# Tuning a nanobody against a DUF3768 domain-containing protein

The target, a DUF3768 domain-containing protein from Alphaproteobacteria: MGDDNSAAIARLNDAARTTLSDCRVVMTQGVADLGNVGEVFEKVCSYTDFNERNDPYGEHDFGSFEFAGQLVFWKFDYFDVDLLMHSPDASDPAVTCRVLTVMLAEEY

The starting binder, a nanobody of 118 residues: QWQLVESGGGLVQAGGSLRLSCTASGFISRIILIGWYRQTAGNEREWVAFITGGGDTYYADSVKGRFTISRDNAKNTVYLQMNSLKPEDTAVYYCAALVRTSSSSWHWGQGTPVTVSS

Folding the sequences together gives this model.
Amino acid sequence: MGDDNSAAIARLNDAARTTLSDCRVVMTQGVADLGNVGEVFEKVCSYTDFNERNDPYGEHDFGSFEFAGQLVFWKFDYFDVDLLMHSPDASDPAVTCRVLTVMLAEEY
Amino acid sequence: QWQLVESGGGLVQAGGSLRLSCTASGFISRIILIGWYRQTAGNEREWVAFITGGGDTYYADSVKGRFTISRDNAKNTVYLQMNSLKPEDTAVYYCAALVRTSSSSWHWGQGTPVTVSS
């Protein structure tokens, strides 16, 4: 199973998430309406609660936390650089547009 | 050590415009998120607008379509262009930045007052 590739993806995801750079960051209206959006971003940037249950592939591509009594999700998706299809190689930033989405759990 | 310095506040008539500036010395490249909060007397600070290191922008619902946040990296400055101002926008506006350190931390400016008269 691509363990070395998963570790490379996790490093890229961690770098983008902790700096809010080298990715497109999307926040839903539901999260914005919680107020104090800066604190939401701080919790996203500082997230470290990965384990085998919530991160079974070791990609560090999803997490959740409570904020203002709500469950907030964040996740990465990987597109090609034109945003037309999935990235051909999520471990290669030259061919990947990384998108970090922050949303309420109830917003599925 | 670095500082956030706000400017551009003042008195303006309803419907008018102001542009706030926030200049960061020394460490703008370490800033994860920078933007604006505002506070009226007796209330908690409320967020207004943020811009990320990657250039993505976010606005509180009350200011969408009227306020625009932007960056000038050459000047280490973030701007808040405030158009169609309302008396409800009267507040002290604070620049705030989340910076990358060994642990993330917030830095705050001293505030610039904005008064919108009817």
């Amino acid at each position: 199973m691509g363990d070395d590739n998963s570790a490379a993806i996790a490093r890229l995801n961690d770098a983008a998430r902790t700096t809010l750079s080298d990715c497109r960051v999307v926040m839903t209206q539901g999260v914005a309406d919680l107020g104090n959006v800066g604190e939401v971003f701080e919790k996203v940037c500082s997230y470290t609660d990965f384990n085998e249950r919530n991160d079974p592939y070791g990609e560090h591509d999803f997490g959740s936390f409570e904020f203002a009594g709500q469950l907030v999700f964040w996740k990465f998706d990987y597109f090609d650089v034109d945003l037309l299809m999935h990235s051909p190689d999520a471990s290669d930033p030259a061919v990947t547009c990384r998108v970090l989405t922050v949303m309420l759990a109830e917003e599925y | 050590q670095w500082q956030l310095v706000e400017s551009g506040g003042g008195l303006v008539q309803a419907g008018g415009s102001l542009r706030l500036s926030c200049t960061a010395s020394g460490f703008i490249s370490r800033i994860i998120l920078i933007g604006w909060y505002r506070q009226t007397a007796g209330n908690e600070r409320e967020w207004v607008a943020f811009i990320t290191g990657g250039g993505d922008t976010y606005y509180a619902d009350s200011v969408k379509g009227r306020f625009t946040i932007s960056r000038d990296n050459a000047k280490n400055t973030v701007y808040l262009q405030m158009n169609s101002l309302k008396p409800e926008d009267t507040a002290v506006y604070y620049c705030a930045a989340l910076v990358r350190t060994s642990s993330s931390s917030w830095h705050w400016g001293q505030g610039t007052p904005v008064t919108v008269s009817s």

Residues are numbered sequentially along each chain, not by an antibody scheme. All structures and outcomes here are computed predictions, untested by experiment.

The site on the target includes a loop bearing Leu20 and Ser21, a strand from Arg24 to Met27, and a helix carrying Val37, Gly38, Phe41 and Glu42. Of the nanobody's three binding loops, CDR2 runs along the target's loop and strand and reaches the helix, while CDR1 and CDR3 meet the helix and the area around Thr19. The binder's framework adds contacts near target Gln29 and Asn36.

Each round mutates the baseline, the best design so far, and is judged against it.

## Round 1: Positions 54 and 100

Against the baseline, a variant changing glycine 54 to tyrosine and arginine 100 to tyrosine is predicted to bind worse. Binder Gly54 forms a backbone-to-backbone hydrogen bond with target Leu20, which Tyr54 gives up to lie against target Cys23 and Arg24. In CDR3, Arg100 rests on target Thr19, whereas Tyr100 only grazes Thr18. Binder Thr52 also leaves target Leu20. Either mutation could be responsible, and neither is kept.

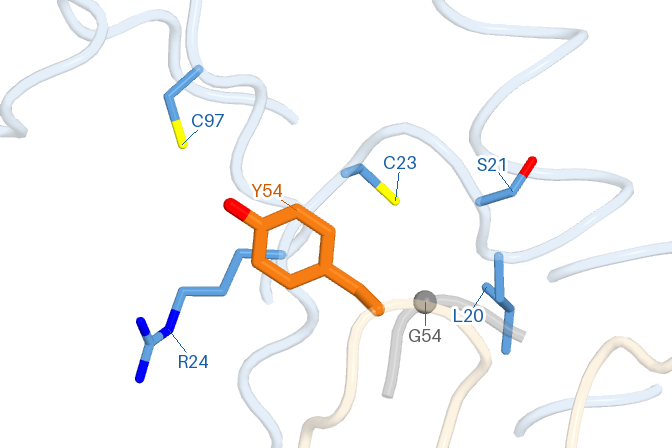
Glycine 54 to tyrosine near target Leu20, Cys23 and Arg24, with the old side chain gray, the new one orange and target residues blue. Dashes in these pictures mark polar contacts in a single prediction; the text goes by what most predictions agree on, which may be fewer bonds.

## Round 2: Position 56

With aspartate 56 mutated to isoleucine, predicted binding appears greatly diminished. Binder Asp56 sits against target Val25 and hydrogen-bonds to its backbone. The variant cannot be placed reliably on the target, so its contacts are unknown. An exposed strand backbone needs polar partners, and the inability of isoleucine's side chain to serve as one plausibly explains the loss. Asp56 stays.

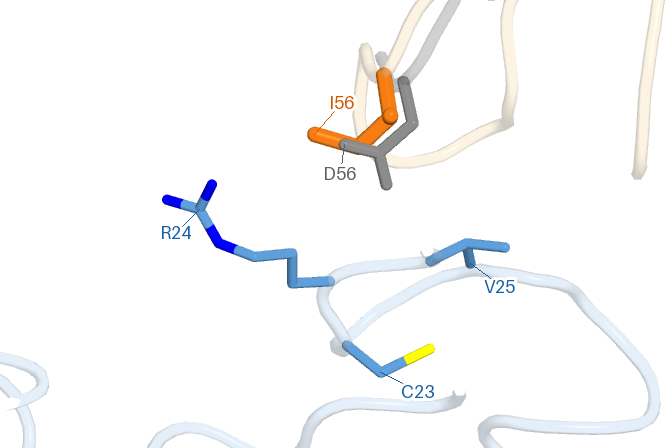
Aspartate 56 to isoleucine, beside target Cys23, Arg24 and Val25.

## Round 3: Position 58

The computed outcome of tyrosine 58 to glycine is a loss in binding. Binder Tyr58 lies across target Val25, Met27 and Phe41 and hydrogen-bonds to the Val25 backbone. Glycine keeps none of these contacts, and the bond from binder Gly54 to target Leu20 also disappears. Removing the ring probably uncovers a hydrophobic patch between strand and helix, which a new contact from binder Phe50 to target Met27 does not make up for. The baseline stands.

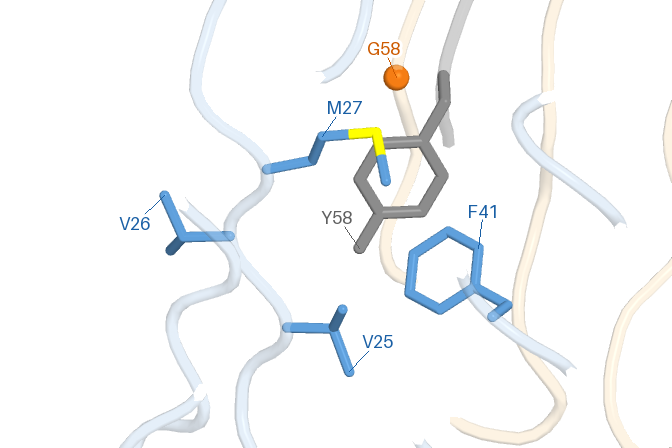
Tyrosine 58 to glycine, with target Val25, Met27 and Phe41.

## Round 4: Positions 29 and 53

The binder is changed by two mutations, serine 29 to aspartate and glycine 53 to arginine, and what follows is a predicted enhancement of binding. Binder Gly53 only brushes target Leu20 and Ser21, while Arg53 settles against Ser21. Position 29 makes no lasting contact in either form. In the framework, Asp61 gains a hydrogen bond to target Gln29 but nears the like-charged Asp33, and Trp47 leaves target Ala32. The contacts point toward arginine, though this round cannot separate the mutations. Both enter the baseline.

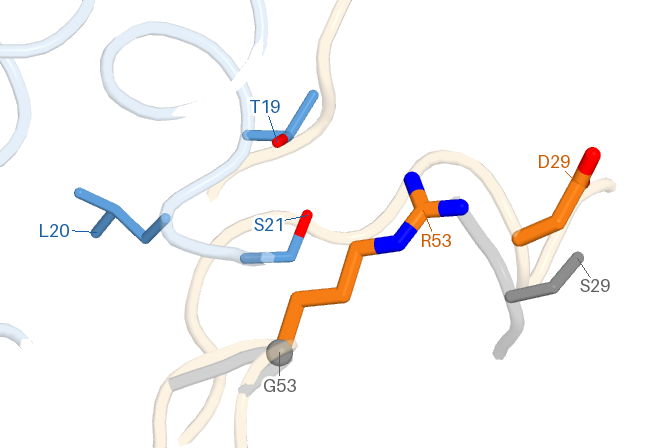
Glycine 53 to arginine and serine 29 to aspartate, with target Thr19, Leu20 and Ser21.

## Round 5: Positions 56 and 58

Following mutation of aspartate 56 to arginine and tyrosine 58 to proline, modelled binding is sharply reduced. Both original residues hydrogen-bond to the backbone of target Val25, and without them no dependable arrangement of the complex emerges. Arginine reverses the charge and adds length, while proline removes the aromatic ring and constrains the binder's backbone. Either could spoil the fit, and both are discarded.

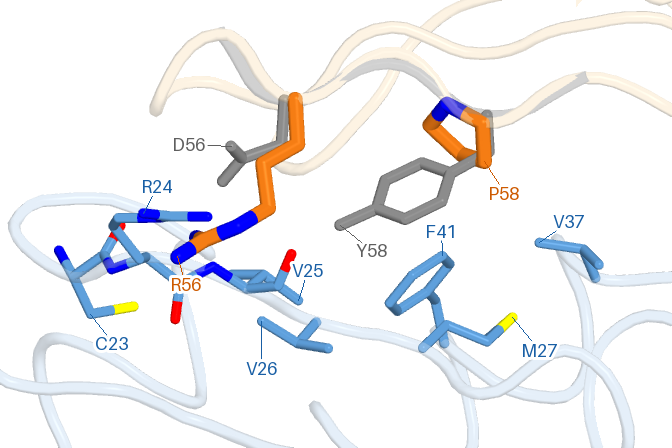
Aspartate 56 to arginine and tyrosine 58 to proline, laid onto the earlier design's pose near target Arg24, Val25, Met27 and Phe41.

## Round 6: Position 50

Next to the baseline, the phenylalanine 50 to methionine variant is expected to bind worse. Binder Phe50 rests on target Gly38, whereas methionine only skims Val37 and Gly38. A glycine leaves a shallow, open spot on a helix, which a flat ring probably covers better than a flexible chain does. Phe50 is retained.

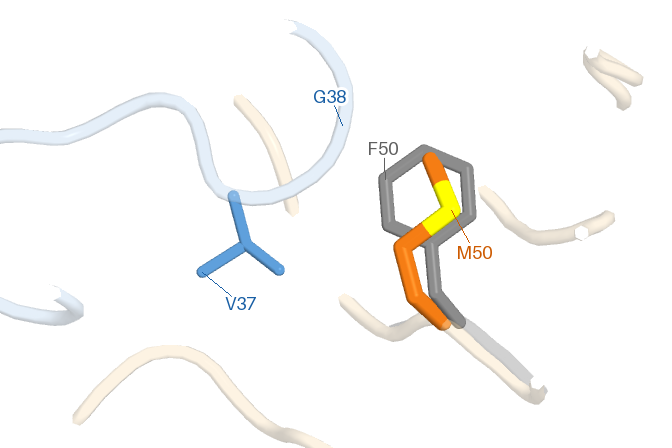
Phenylalanine 50 to methionine, opposite target Val37 and Gly38.

## Round 7: Position 104

Compared with the baseline, serine 104 to valine gives better predicted binding. Both side chains make only glancing contact with target Glu42, so the local contacts do not explain the gain. Elsewhere, binder Ile32 reaches target Cys45, and binder Arg100 forms hydrogen bonds to the backbones of target Thr18 and Cys45. The branched valine may favor a CDR3 shape that positions the arginine. Val104 is carried forward.

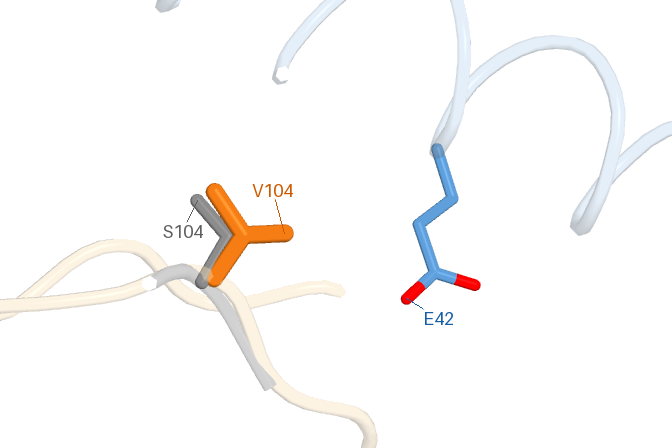
Serine 104 to valine, near target Glu42.

## Round 8: Position 54

In the presence of glycine 54 to threonine, computed binding appears much weaker. The backbone hydrogen bond to target Leu20 gives way to a contact with Ser21. Neighbors suffer too: binder Arg53 leaves target Thr19 and Ser21, and binder Asp56 no longer fits closely against target Val25. Even a modest side chain seems to prevent the close approach of backbones that glycine allows. Gly54 stays.

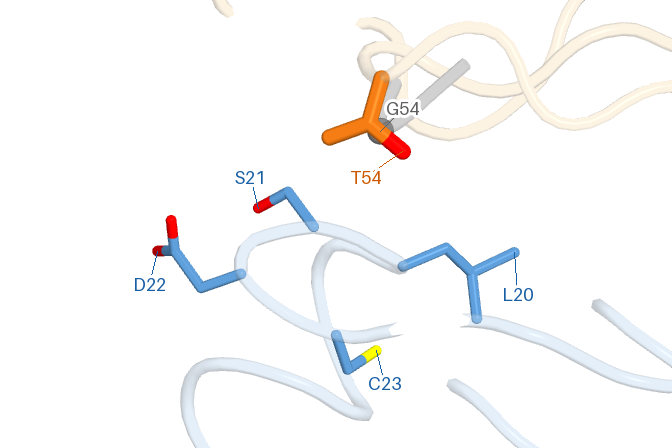
Glycine 54 to threonine, along target Leu20 through Cys23.

## Round 9: Position 53

For engagement of the target, the predicted outcome of arginine 53 to asparagine is a loss. In the current baseline, binder Arg53 spans target Thr19 and Ser21, but asparagine reaches only Ser21. The arginine shows no salt bridge, so its advantage may lie in reach more than charge. It remains in the baseline.

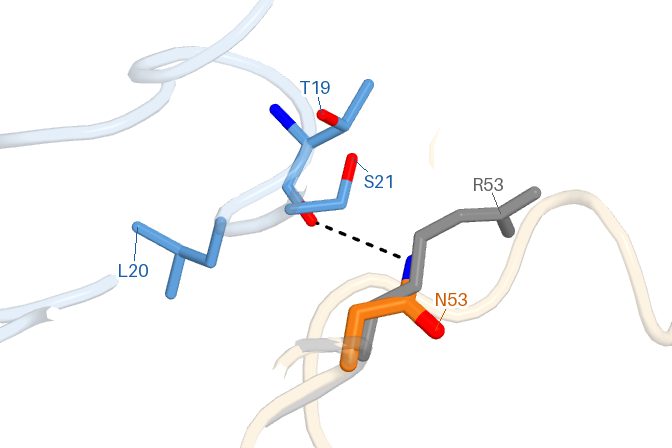
Arginine 53 to asparagine, with target Thr19, Leu20 and Ser21.

## Round 10: Position 50

The binder is changed by phenylalanine 50 to valine, and modelled binding is impaired. Valine scarcely reaches target Gly38, which the ring covers. New contacts form along the target helix, but binder Tyr37 loses its hydrogen bond to target Asn36, and binder Thr52 and Arg53 part from target Leu20 and Thr19, respectively. As with methionine, hydrophobicity without the broad ring seems insufficient. The mutation is dropped.

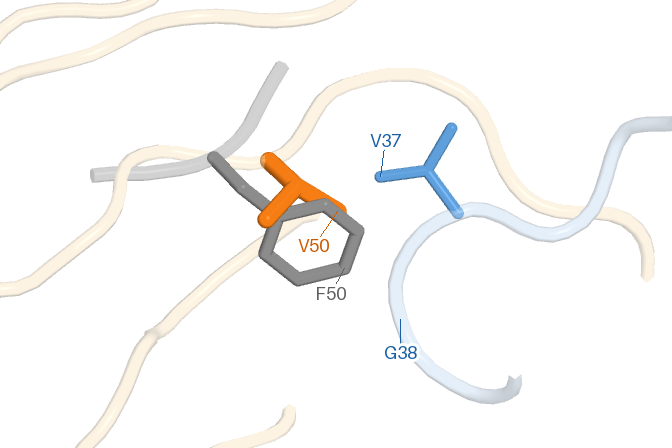
Phenylalanine 50 to valine, facing target Val37 and Gly38.

## Round 11: Position 54

Following glycine 54 to leucine, predicted binding is greatly reduced. Leucine lies along target Ser21, Asp22 and Cys23, but the backbone bond to Leu20 is gone, as is the bond from binder Asp61 to target Gln29. Contacts gained elsewhere do not compensate. Tyrosine, threonine and leucine all forfeit the bond to target Leu20, suggesting that the difficulty is having a side chain here at all. The baseline is unchanged.

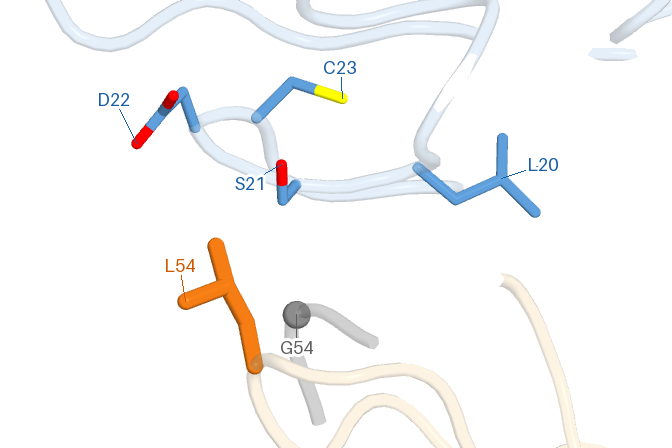
Glycine 54 to leucine, beside target Leu20, Ser21, Asp22 and Cys23.

## Round 12: Positions 52 and 56

Next to the baseline, the variant with threonine 52 to serine and aspartate 56 to alanine is predicted to bind worse. Binder Thr52 touches target Leu20 and binder Asp56 bonds to target Val25, but neither smaller replacement holds a contact. Between them, Arg53 and Gly54 also lose their hold on the target loop. CDR2 appears to loosen as a unit, with each mutation's share unresolved. Neither is kept.

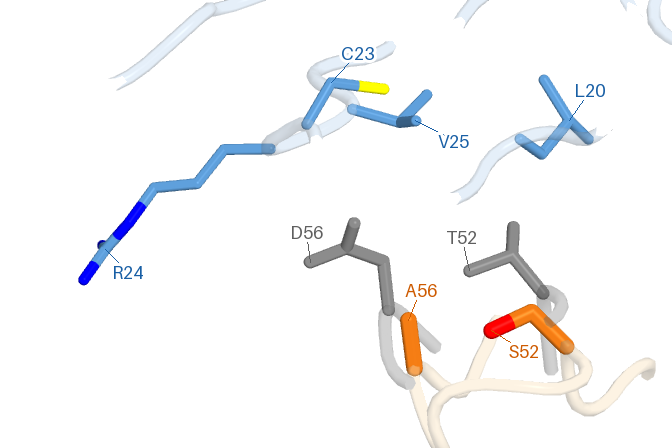
Threonine 52 to serine and aspartate 56 to alanine, with target Leu20, Arg24 and Val25.

## Round 13: Position 58

Set against the baseline, tyrosine 58 to phenylalanine yields better computed binding. The ring still covers target Val25, Met27 and Phe41, while the hydrogen bond to the Val25 backbone departs with the hydroxyl. Together with round 3, this suggests that the ring is what matters. Burying a hydroxyl means stripping water from it, a cost that this particular bond may not repay. Phe58 joins the baseline.

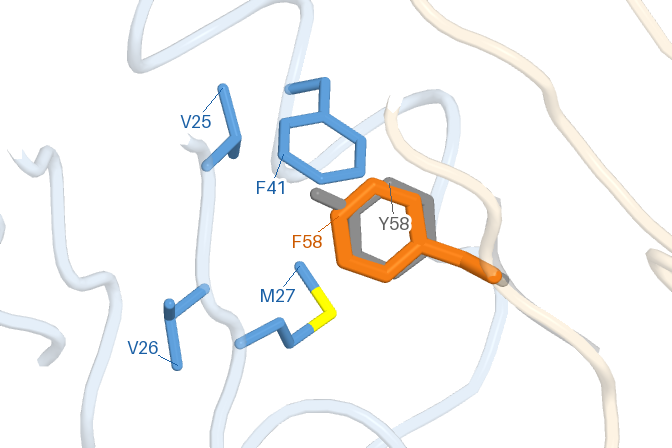
Tyrosine 58 to phenylalanine, among target Val25, Met27 and Phe41.

## Round 14: Position 52

With threonine 52 mutated to valine, predicted binding appears essentially unaffected. Valine has nearly the same shape and keeps the contact with target Leu20, although binder Asp56 sits less snugly against target Arg24 and Val25. The threonine hydroxyl therefore seems dispensable. With no clear gain, the baseline keeps Thr52.

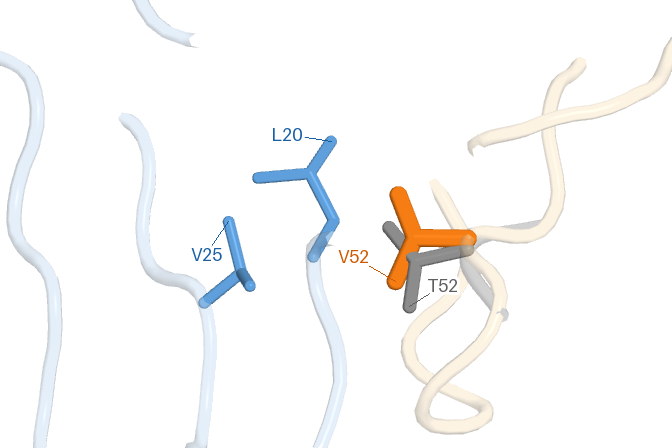
Threonine 52 to valine, near target Leu20 and Val25.

## Round 15: Positions 56 and 106

The modelled outcome of aspartate 56 to methionine with tryptophan 106 to serine is a large loss in binding. Binder Met56 preserves contact with target Arg24 and Val25 but lacks the hydrogen bond to the strand. Binder Ser106 does the reverse, keeping a hydrogen bond to target Glu42 but abandoning Gly38. Binder Phe50 and Phe58 also separate from target Gly38 and Phe41, respectively. Both mutations may contribute, and both are rejected.

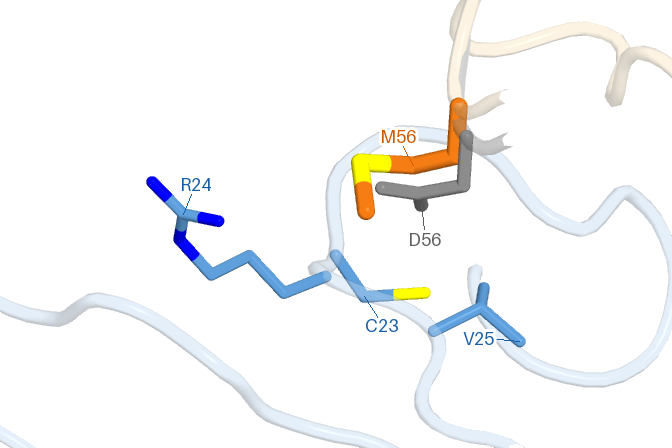
Aspartate 56 to methionine, alongside target Cys23, Arg24 and Val25.

## Round 16: Position 29

The binder is changed by returning aspartate 29 to serine, with no net effect expected on binding. Neither residue makes sustained contact with the target. This reversal separates the pair from round 4 and suggests that binder Arg53 supplies that gain. The baseline retains Asp29.

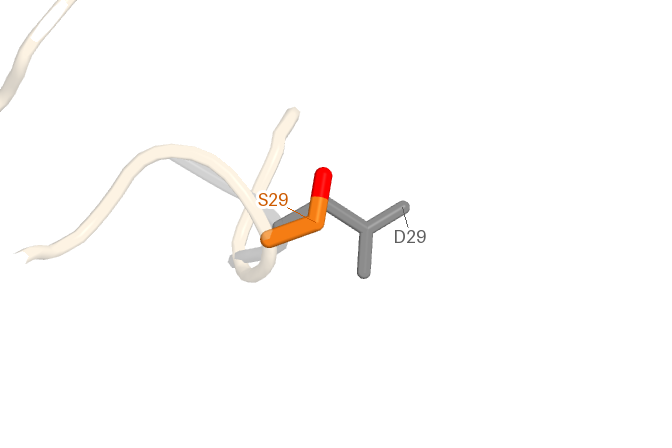
Aspartate 29 to serine, with no target residue close enough to draw.

## Round 17: Positions 52 and 106

Following threonine 52 to valine and tryptophan 106 to asparagine, predicted binding is reduced. Binder Val52 keeps target Leu20 and adds Val25. Binder Asn106 still hydrogen-bonds to target Glu42, but both it and binder Phe50 lose contact with target Gly38. Since Val52 alone is neutral in round 14, the missing tryptophan ring is the likely cause. Neither mutation is adopted.

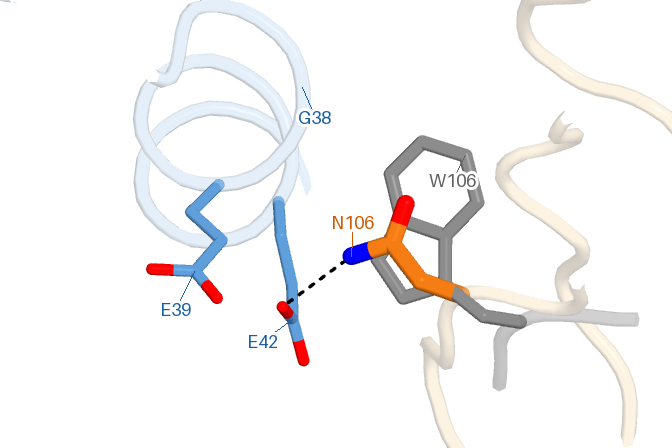
Tryptophan 106 to asparagine, with target Gly38, Glu39 and Glu42.

## The resulting design

The best design overall is the baseline from round 13, which is predicted to bind far better than the start and has a confidently modelled interface. It combines serine 29 to aspartate, glycine 53 to arginine, tyrosine 58 to phenylalanine and serine 104 to valine.

Its sequence: QWQLVESGGGLVQAGGSLRLSCTASGFIDRIILIGWYRQTAGNEREWVAFITRGGDTFYADSVKGRFTISRDNAKNTVYLQMNSLKPEDTAVYYCAALVRTSSVSWHWGQGTPVTVSS

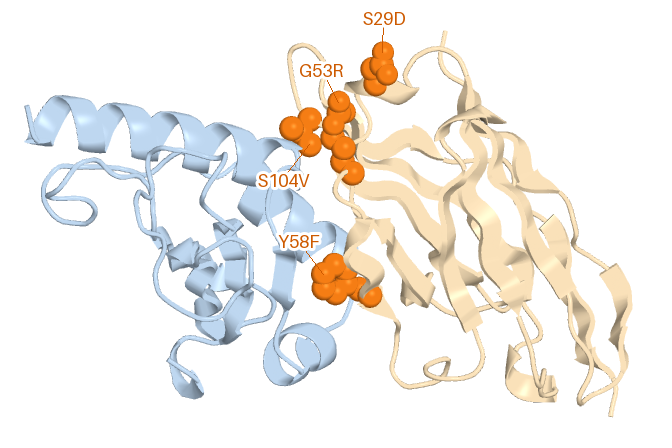
The final complex, with the target pale blue, the binder pale orange and side chains that differ from the start as orange spheres.

## What this target wants from a binder

The predictions favor a CDR2 that fits closely along the target's loop and strand. Binder position 54 calls for glycine, bonding to the backbone of target Leu20, and position 56 for aspartate, bonding to the backbone of target Val25. Beside them, a long arginine suits binder position 53, and either threonine or valine suits 52.

They also favor aromatic rings toward the helix: binder Phe58 over target Val25, Met27 and Phe41, and binder Phe50 and probably Trp106 over target Gly38. Valine is preferred to serine at binder position 104, apparently for indirect reasons, while position 29 accepts serine or aspartate.

The changes to avoid in the binder, by these predictions, are adding a side chain at 54, giving up the short polar residue at 56, and removing the rings at 50, 58 or 106.